User: A phenylalanine sits in a surface loop of this death-on-curing family toxin, part of a Francisella type II toxin-antitoxin system. How does a nanobody meet it?

Toxin sequence, possibly a single domain: MILELIKTFSYTWFSLQSYDEQKFPKTDTTSDIDISIKNLYQDLQQLKADLINKKEANPLFAQEKSKGNLESIVNNVFQNVFGQELYPSVEEKSAHLLYFIIKNHPFNDGNKRSGAFAFIWLLQKF

Starting nanobody: QVQLVETGGGLVQPGGSLRLSCTASGFDFRISIMTWYRQAPGKQRELVAVITPDGEKTNYTDSVRGRFTISRDNTKNMVYLQMNSLKPEDTAVYYCNVLNRNSWGQGTQVTVSS

Modelled complex:
Amino acid sequence: MILELIKTFSYTWFSLQSYDEQKFPKTDTTSDIDISIKNLYQDLQQLKADLINKKEANPLFAQEKSKGNLESIVNNVFQNVFGQELYPSVEEKSAHLLYFIIKNHPFNDGNKRSGAFAFIWLLQKF
Amino acid sequence: QVQLVETGGGLVQPGGSLRLSCTASGFDFRISIMTWYRQAPGKQRELVAVITPDGEKTNYTDSVRGRFTISRDNTKNMVYLQMNSLKPEDTAVYYCNVLNRNSWGQGTQVTVSS
Repeated sequence: MILELIKTFSYTWFSLQSYDEQKFPKTDTTSDIDISIKNLYQDLQQLKADLINKKEANPLFAQEKSKGNLESIVNNVFQNVFGQELYPSVEEKSAHLLYFIIKNHPFNDGNKRSGAFAFIWLLQKF
Repeated sequence: QVQLVETGGGLVQPGGSLRLSCTASGFDFRISIMTWYRQAPGKQRELVAVITPDGEKTNYTDSVRGRFTISRDNTKNMVYLQMNSLKPEDTAVYYCNVLNRNSWGQGTQVTVSS
């Protein structure tokens, strides 16, 4: 499991690093988690558009299987229960965001690439 | 249509054990944080236990820590609550639910009495 995640991240990270960094990293953040979810989704849709233009993705890339699937995963990663964060560090949050996207397949296509994008995206916000 | 059906309750003596089961349908169980709540007569419903979608993390209210164990089976869409060393104060109707959802099934009655 962990070794497979490292392999997936390495392959995806190399592919995403050849992508336009001005479109990938975002430095404008807010403290509101709801705004952060919107920004992640918007940045994923921009990635989709760029990949389609390069003929490396189709319209199903990063298209949610059901409305709210990405939001549900993000909310779970930032969840507090009994006064404690389920995943306290940014590294743990990012790793679980990647894991749940890859494991639970919230999108019709591109779950591995979208998961790796979300991982990098979240790390760069902190 | 979300459906959550609780079973396994019953009458048990202090110190005894029960295992509650919850069958879930109508939503994506695999991405849901699942919970057990209980409601004693005349009291508000309280959160008892929580389990993450992958089952890797659990937590409990202080009064049941060490005695109750929540678990899940994502292949069967089921959640369980193993209750050991039961006390009369554990007497309540027990409900499973998705975290932060405000609709409830019928629950299952647990009665601990000598």

Reply: Numbering each chain sequentially, that is the toxin's Phe82, contacted by the nanobody's Leu47, Val50, Asn59 and Thr61. The site also includes loop residues Gln79, Val81 and Leu86 and helical residues Asn76, Glu92 and Phe100. All structures and effects here are computed, with each outcome resting on a predicted interface score that no experiment has confirmed.

User: Take that nanobody as the parent, the best design so far. What do the substitutions P53G, N59Q and L99E do together?

Reply: This mutant is expected to be a weaker binder, and it has no reliable pose. In the parent, Pro53 lies against the toxin's Phe100, Asn59 against Phe82, and Leu99 against Gln79 and Val81. Losing proline's ring or putting a charge beside valine could hurt, but the effects cannot be separated.

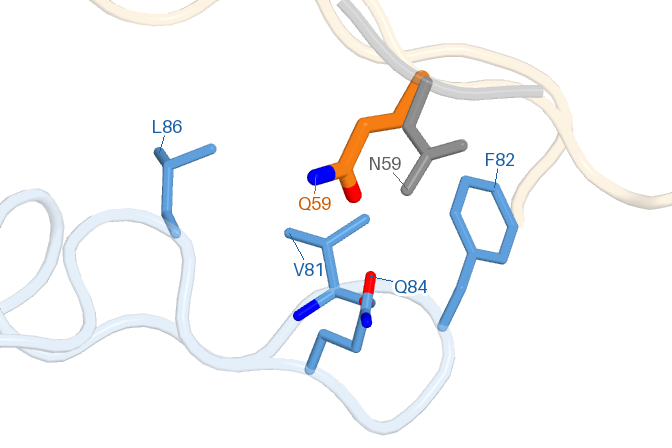
N59Q near the toxin's Val81, Phe82 and Leu86, with the old side chain gray, the new one orange and toxin residues blue. Here and below, any dashes link polar atoms that lie close in one sampled model; the text follows the consensus of the predictions, so the two can differ.

User: What about I33T, K57R and N100Y?

Reply: By the score it is inferior, with its placement uncertain. The parent's Ile33 rests on the toxin's Asn76, Gln79 and Leu86, while Asn100 grazes Gln79. Lys57 hydrogen-bonds to the toxin's Leu86 backbone, contacts Tyr87 and forms a salt bridge with Glu92. Arginine keeps the charge, so the smaller, polar threonine or the bulky tyrosine seems more suspect.

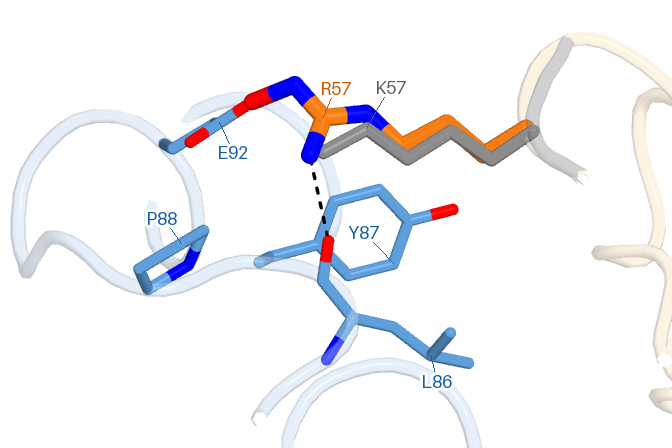
K57R beside the toxin's Leu86, Tyr87 and Glu92.

User: And E56Q alone?

Reply: The score is essentially unchanged, so the parent stays. Neither glutamate nor glutamine at this CDR2 position makes a lasting toxin contact, which may be why the charge matters little.

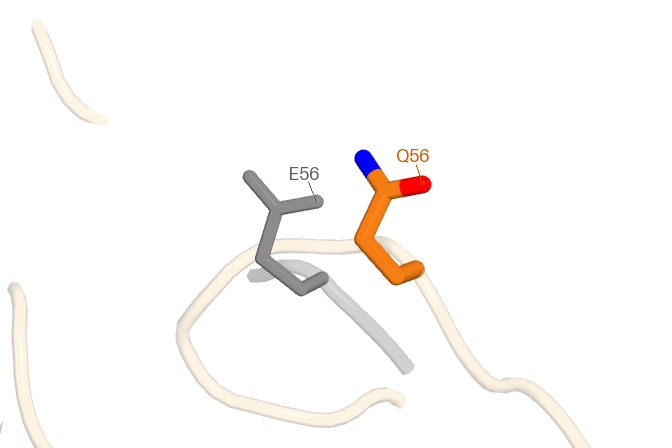
E56Q, with no toxin residue near enough to draw.

User: How does L99T fare?

Reply: A weaker binder is expected, and no dependable pose emerges. Leu99, in CDR3, covers the toxin's Gln79 and Val81. Threonine is shorter and carries a hydroxyl, so it probably offers too little nonpolar surface there.

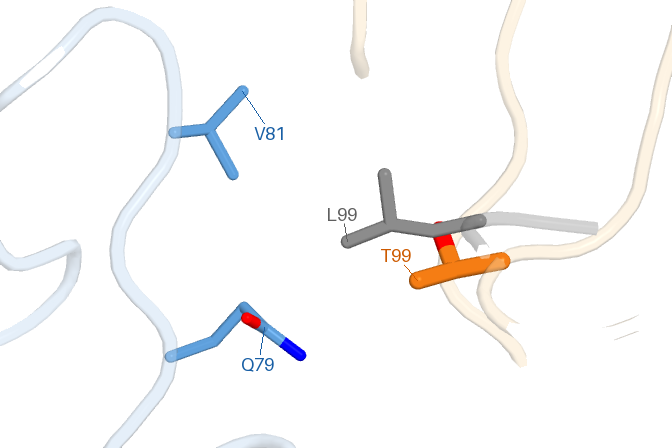
L99T overlaid on the parent's pose, near the toxin's Gln79 and Val81.

User: What does I33F do?

Reply: It is inferior by the score, and the model cannot place it with confidence. Phenylalanine is hydrophobic too, but its rigid ring may not fit where this CDR1 isoleucine sits among the toxin's Asn76, Gln79 and Leu86.

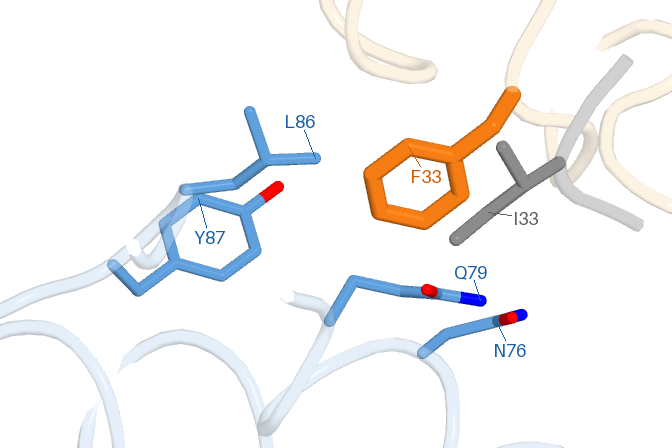
I33F among the toxin's Asn76, Gln79 and Leu86.

User: And D28N, also in CDR1?

Reply: This one is expected to be a stronger binder and becomes the parent. Asp28 has no consistent contact, whereas Asn28 just reaches the toxin's Asn69. A neutral amide can both donate and accept hydrogen bonds, which may suit that neighbor. The contact is faint, though, and the nanobody's Pro53 loses Phe100, so the explanation is incomplete.

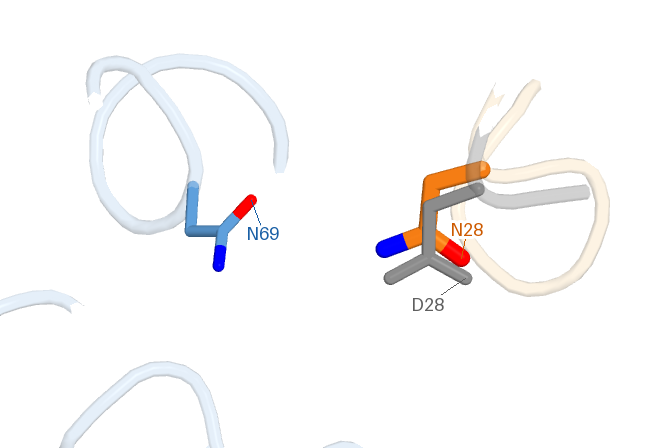
D28N near the toxin's Asn69.

User: What does E56Q do on this parent?

Reply: It scores about level and is not kept. Position 56 still stays clear of the toxin. The nanobody's Ile31 picks up Ile73 and its Pro53 regains Phe100, without evident benefit.

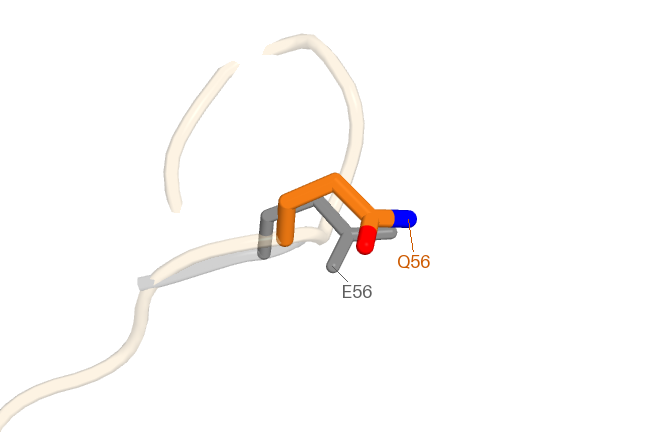
E56Q, with no toxin residue within drawing range.

User: How about I31Y, T52W and N59I?

Reply: That mutant is expected to be a far weaker binder, with no trustworthy pose. The parent's Ile31 contacts the toxin's Ser72 and Asn104 and makes a backbone hydrogen bond to Asn76. Thr52 meets Leu86, and Asn59 meets Phe82. Two large aromatics could crowd the interface, although the change at 59 may also contribute.

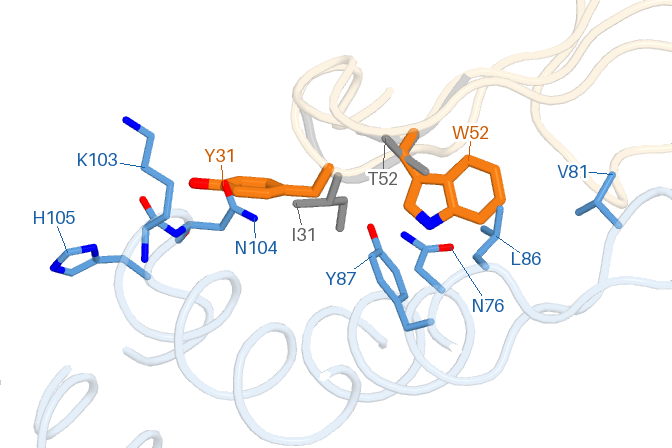
I31Y and T52W overlaid on the parent's pose, near the toxin's Asn76, Leu86 and Asn104.

User: What happens with R30S and S32I?

Reply: The pair is inferior by the score and leaves the pose unresolved. In the parent's CDR1, Arg30 only brushes the toxin's Lys103 and Asn104, and Ser32 brushes Asn76. Such light contacts explain little, though isoleucine may be ill suited to these polar surroundings.

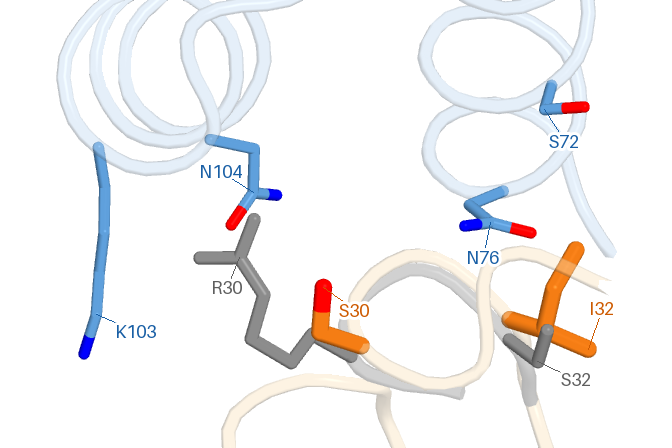
R30S and S32I near the toxin's Ser72, Asn76, Lys103 and Asn104.

User: And E56Q combined with N59R and L99I?

Reply: A much stronger binder is expected, and all three substitutions carry forward. Asn59 touches only the toxin's Phe82, while Arg59 spans Val81 and Phe82, plausibly through its long hydrocarbon stem. The nanobody's Val50 gives up Phe82. Ile99 keeps leucine's contact with Gln79, and Gln56 still touches nothing consistently. Since E56Q alone is neutral, the gain probably comes from 59, 99 or both.

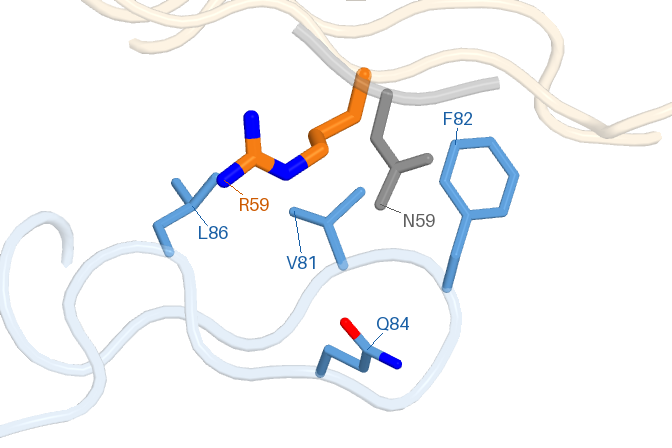
N59R beside the toxin's Val81, Phe82 and Leu86.

User: What do I31T and D54S do from there?

Reply: They make the mutant inferior by the score. Thr31 contacts the toxin's Lys103 and hydrogen-bonds to Asn104, but lacks Ile31's contact with Asn69 and backbone bond to Asn76. Ser54 loses Asp54's contacts with the toxin's Tyr99 and Phe100. The nanobody's Ile33 gains Leu86 while its Lys57 loses Tyr87. The smaller side chains apparently give up more than they add.

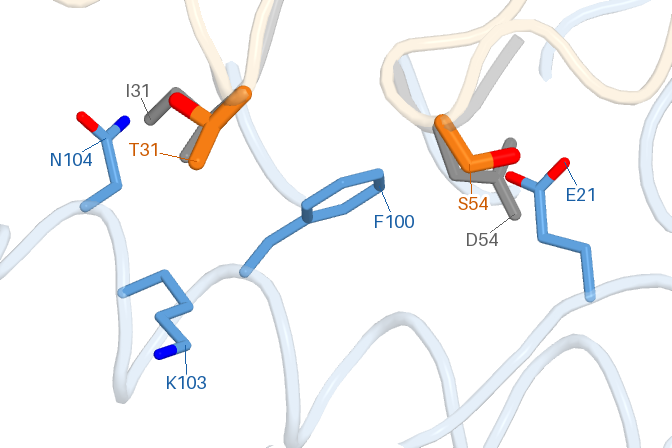
I31T and D54S, with the parent overlaid on the mutant's pose, near the toxin's Phe100, Lys103 and Asn104.

User: What about R30N, D54Q and N100S?

Reply: The prediction is for a weaker binder. The nanobody's positions 30 and 100 still only skim Asn104 and Gln79, respectively. Gln54 keeps the toxin's Tyr99 but loses Phe100, hinting that aspartate fits this aromatic pair better, though that substitution is not isolated.

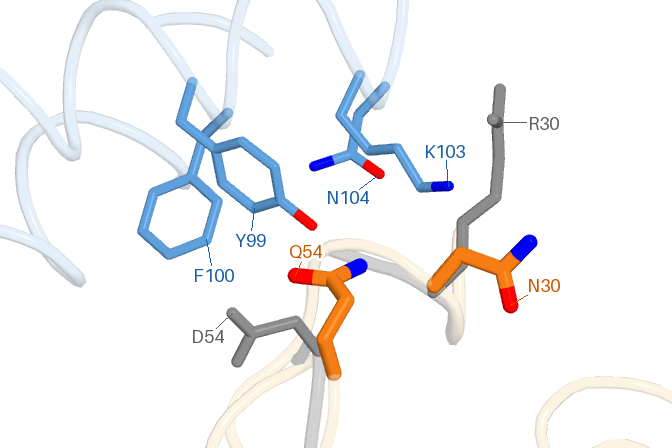
D54Q and R30N near the toxin's Tyr99, Phe100 and Asn104.

User: And S32K with G55A?

Reply: This mutant is superior by the score and becomes the parent. Ser32 has no persistent contact, whereas the longer Lys32 reaches the toxin's Ser72 with a hydrogen bond, and the neighboring Ile31 gains Ser72 too. Position 55 stays off the toxin, but alanine could stiffen CDR2, so lysine cannot take sole credit.

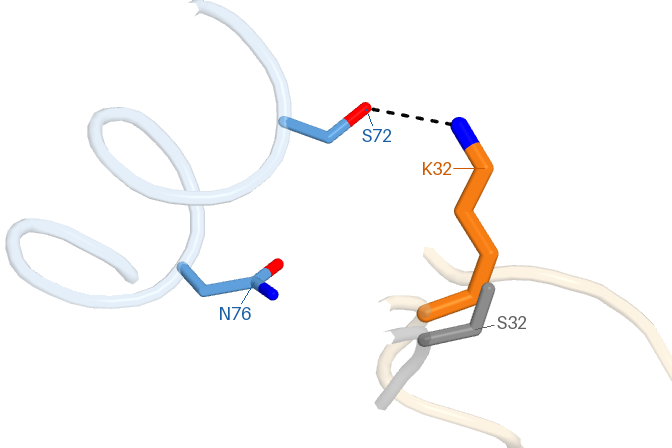
S32K near the toxin's Ser72 and Asn76.

User: What does K57R do by itself?

Reply: The score hardly moves, and Lys57 stays. Arginine reproduces the hydrogen bond to the toxin's Leu86 backbone, the Tyr87 contact and the Glu92 salt bridge. Either long, positive side chain seems to serve, which points to I33T or N100Y in the earlier triple mutant.

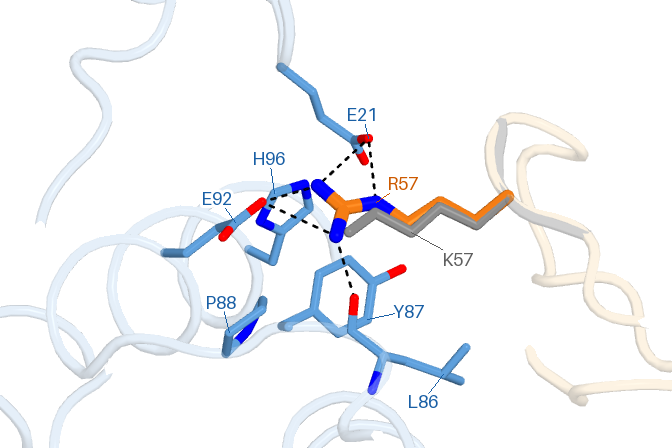
K57R, with the parent overlaid on the mutant's pose, beside the toxin's Leu86, Tyr87 and Glu92.

User: How do V50P, D54S and R59H fare?

Reply: They are far inferior by the score, with no convincing pose. The parent's Val50 contacts the toxin's Val81, Asp54 contacts Tyr99 and Phe100, and Arg59 covers Val81, Phe82 and Leu86. Proline may distort the strand, while serine and histidine have less reach than the residues they replace.

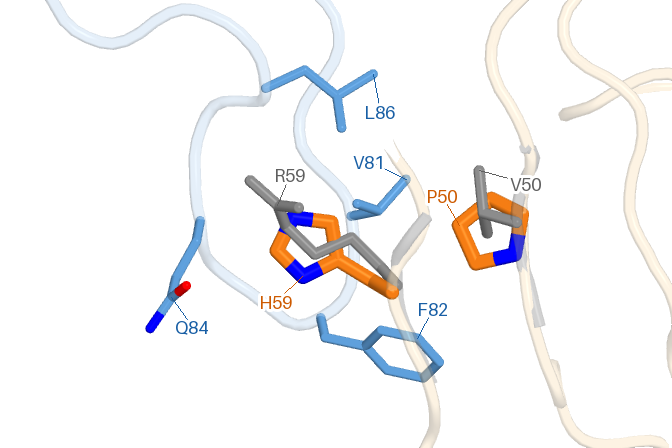
R59H and V50P overlaid on the parent's pose, near the toxin's Val81, Phe82 and Leu86.

User: What about I33L and R59K?

Reply: This pair is expected to be a weaker binder. Leu33 keeps the toxin's Asn76 and Gln79 and adds Leu86, which the nanobody's Lys57 now also rests against. Lys59 meets the same residues as arginine. The contacts do not explain the loss, though isoleucine's branching or arginine's flat guanidinium group may fit better.

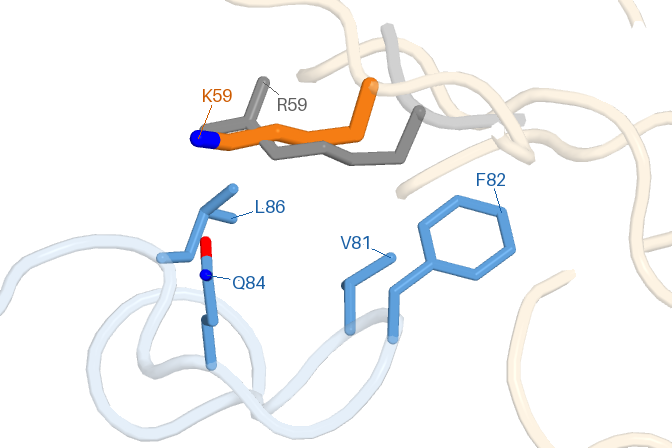
R59K beside the toxin's Val81, Phe82 and Leu86.

User: And I33S with R59S?

Reply: A much weaker binder is expected, and its pose is uncertain. Serine is probably too short to replace either Ile33 against the toxin's Asn76 and Gln79 or Arg59 across Val81, Phe82 and Leu86.

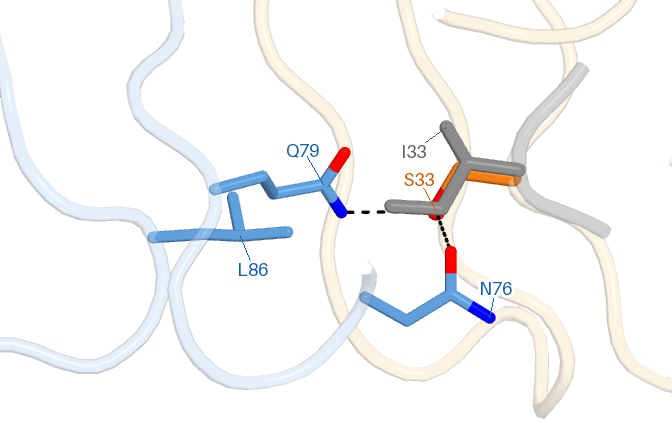
I33S near the toxin's Asn76, Gln79 and Leu86.

User: What do N28D, R59N and I99L do?

Reply: The result is far inferior by the score. All three restore starting residues. Asp28 loses the hydrogen bond that Asn28 makes to the toxin's Asn69 in this parent. Asn59 keeps only Phe82, dropping Val81 and Leu86, while the nanobody's Val50 regains Phe82. Leu99 contacts Gln79 just as isoleucine does. The visible losses are at 28 and 59, consistent with the earlier gains.

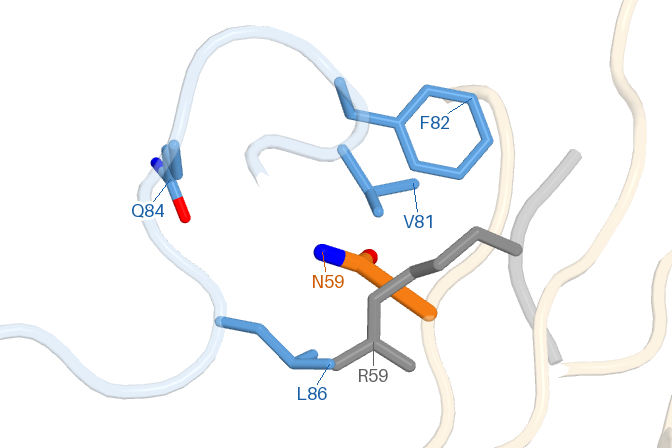
R59N beside the toxin's Val81, Phe82 and Leu86.

User: Which design is best overall?

Reply: The one carrying D28N, S32K, G55A, E56Q, N59R and L99I. It is expected to be a far stronger binder than the starting nanobody, and its interface is modelled with confidence.

Its sequence is: QVQLVETGGGLVQPGGSLRLSCTASGFNFRIKIMTWYRQAPGKQRELVAVITPDAQKTRYTDSVRGRFTISRDNTKNMVYLQMNSLKPEDTAVYYCNVINRNSWGQGTQVTVSS

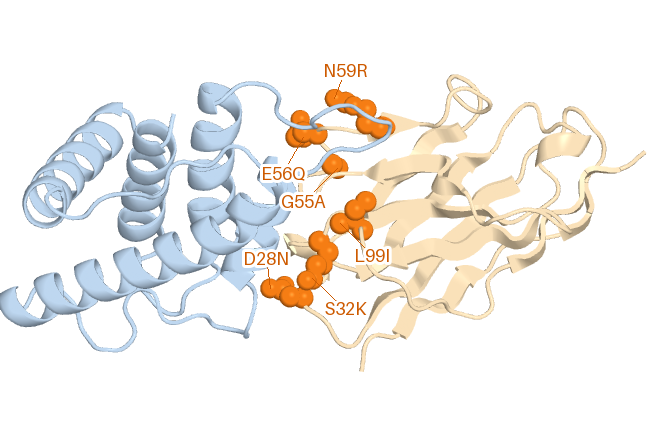
The final complex, with the toxin pale blue, the nanobody pale orange and side chains that differ from the start as orange spheres.

User: What does this toxin want from a binder?

Reply: The predictions favor broad coverage of its Val81, Phe82 and Leu86, supplied by the nanobody's long Arg59 with Leu47, Val50 and Thr61. They favor lysine or arginine at 57 for the toxin's Glu92 and Leu86 backbone, and aspartate at 54 against its Tyr99 and Phe100.

Along the toxin's polar stretch from Asn69 to Gln79, they favor isoleucines at 31 and 33 and isoleucine or leucine at 99, flanked by hydrogen bonds from the nanobody's Asn28 to Asn69, Lys32 to Ser72 and Asn100 to Gln79. Glutamate and glutamine serve equally at 56.

The clearest things to avoid are phenylalanine at 33, threonine at 99 and aspartate at 28, each inferior in a single-substitution comparison. From combined substitutions, and so less certainly, the predictions also disfavor large aromatics at 31 and 52, proline at 50, and smaller side chains at 31, 33, 54 and 59.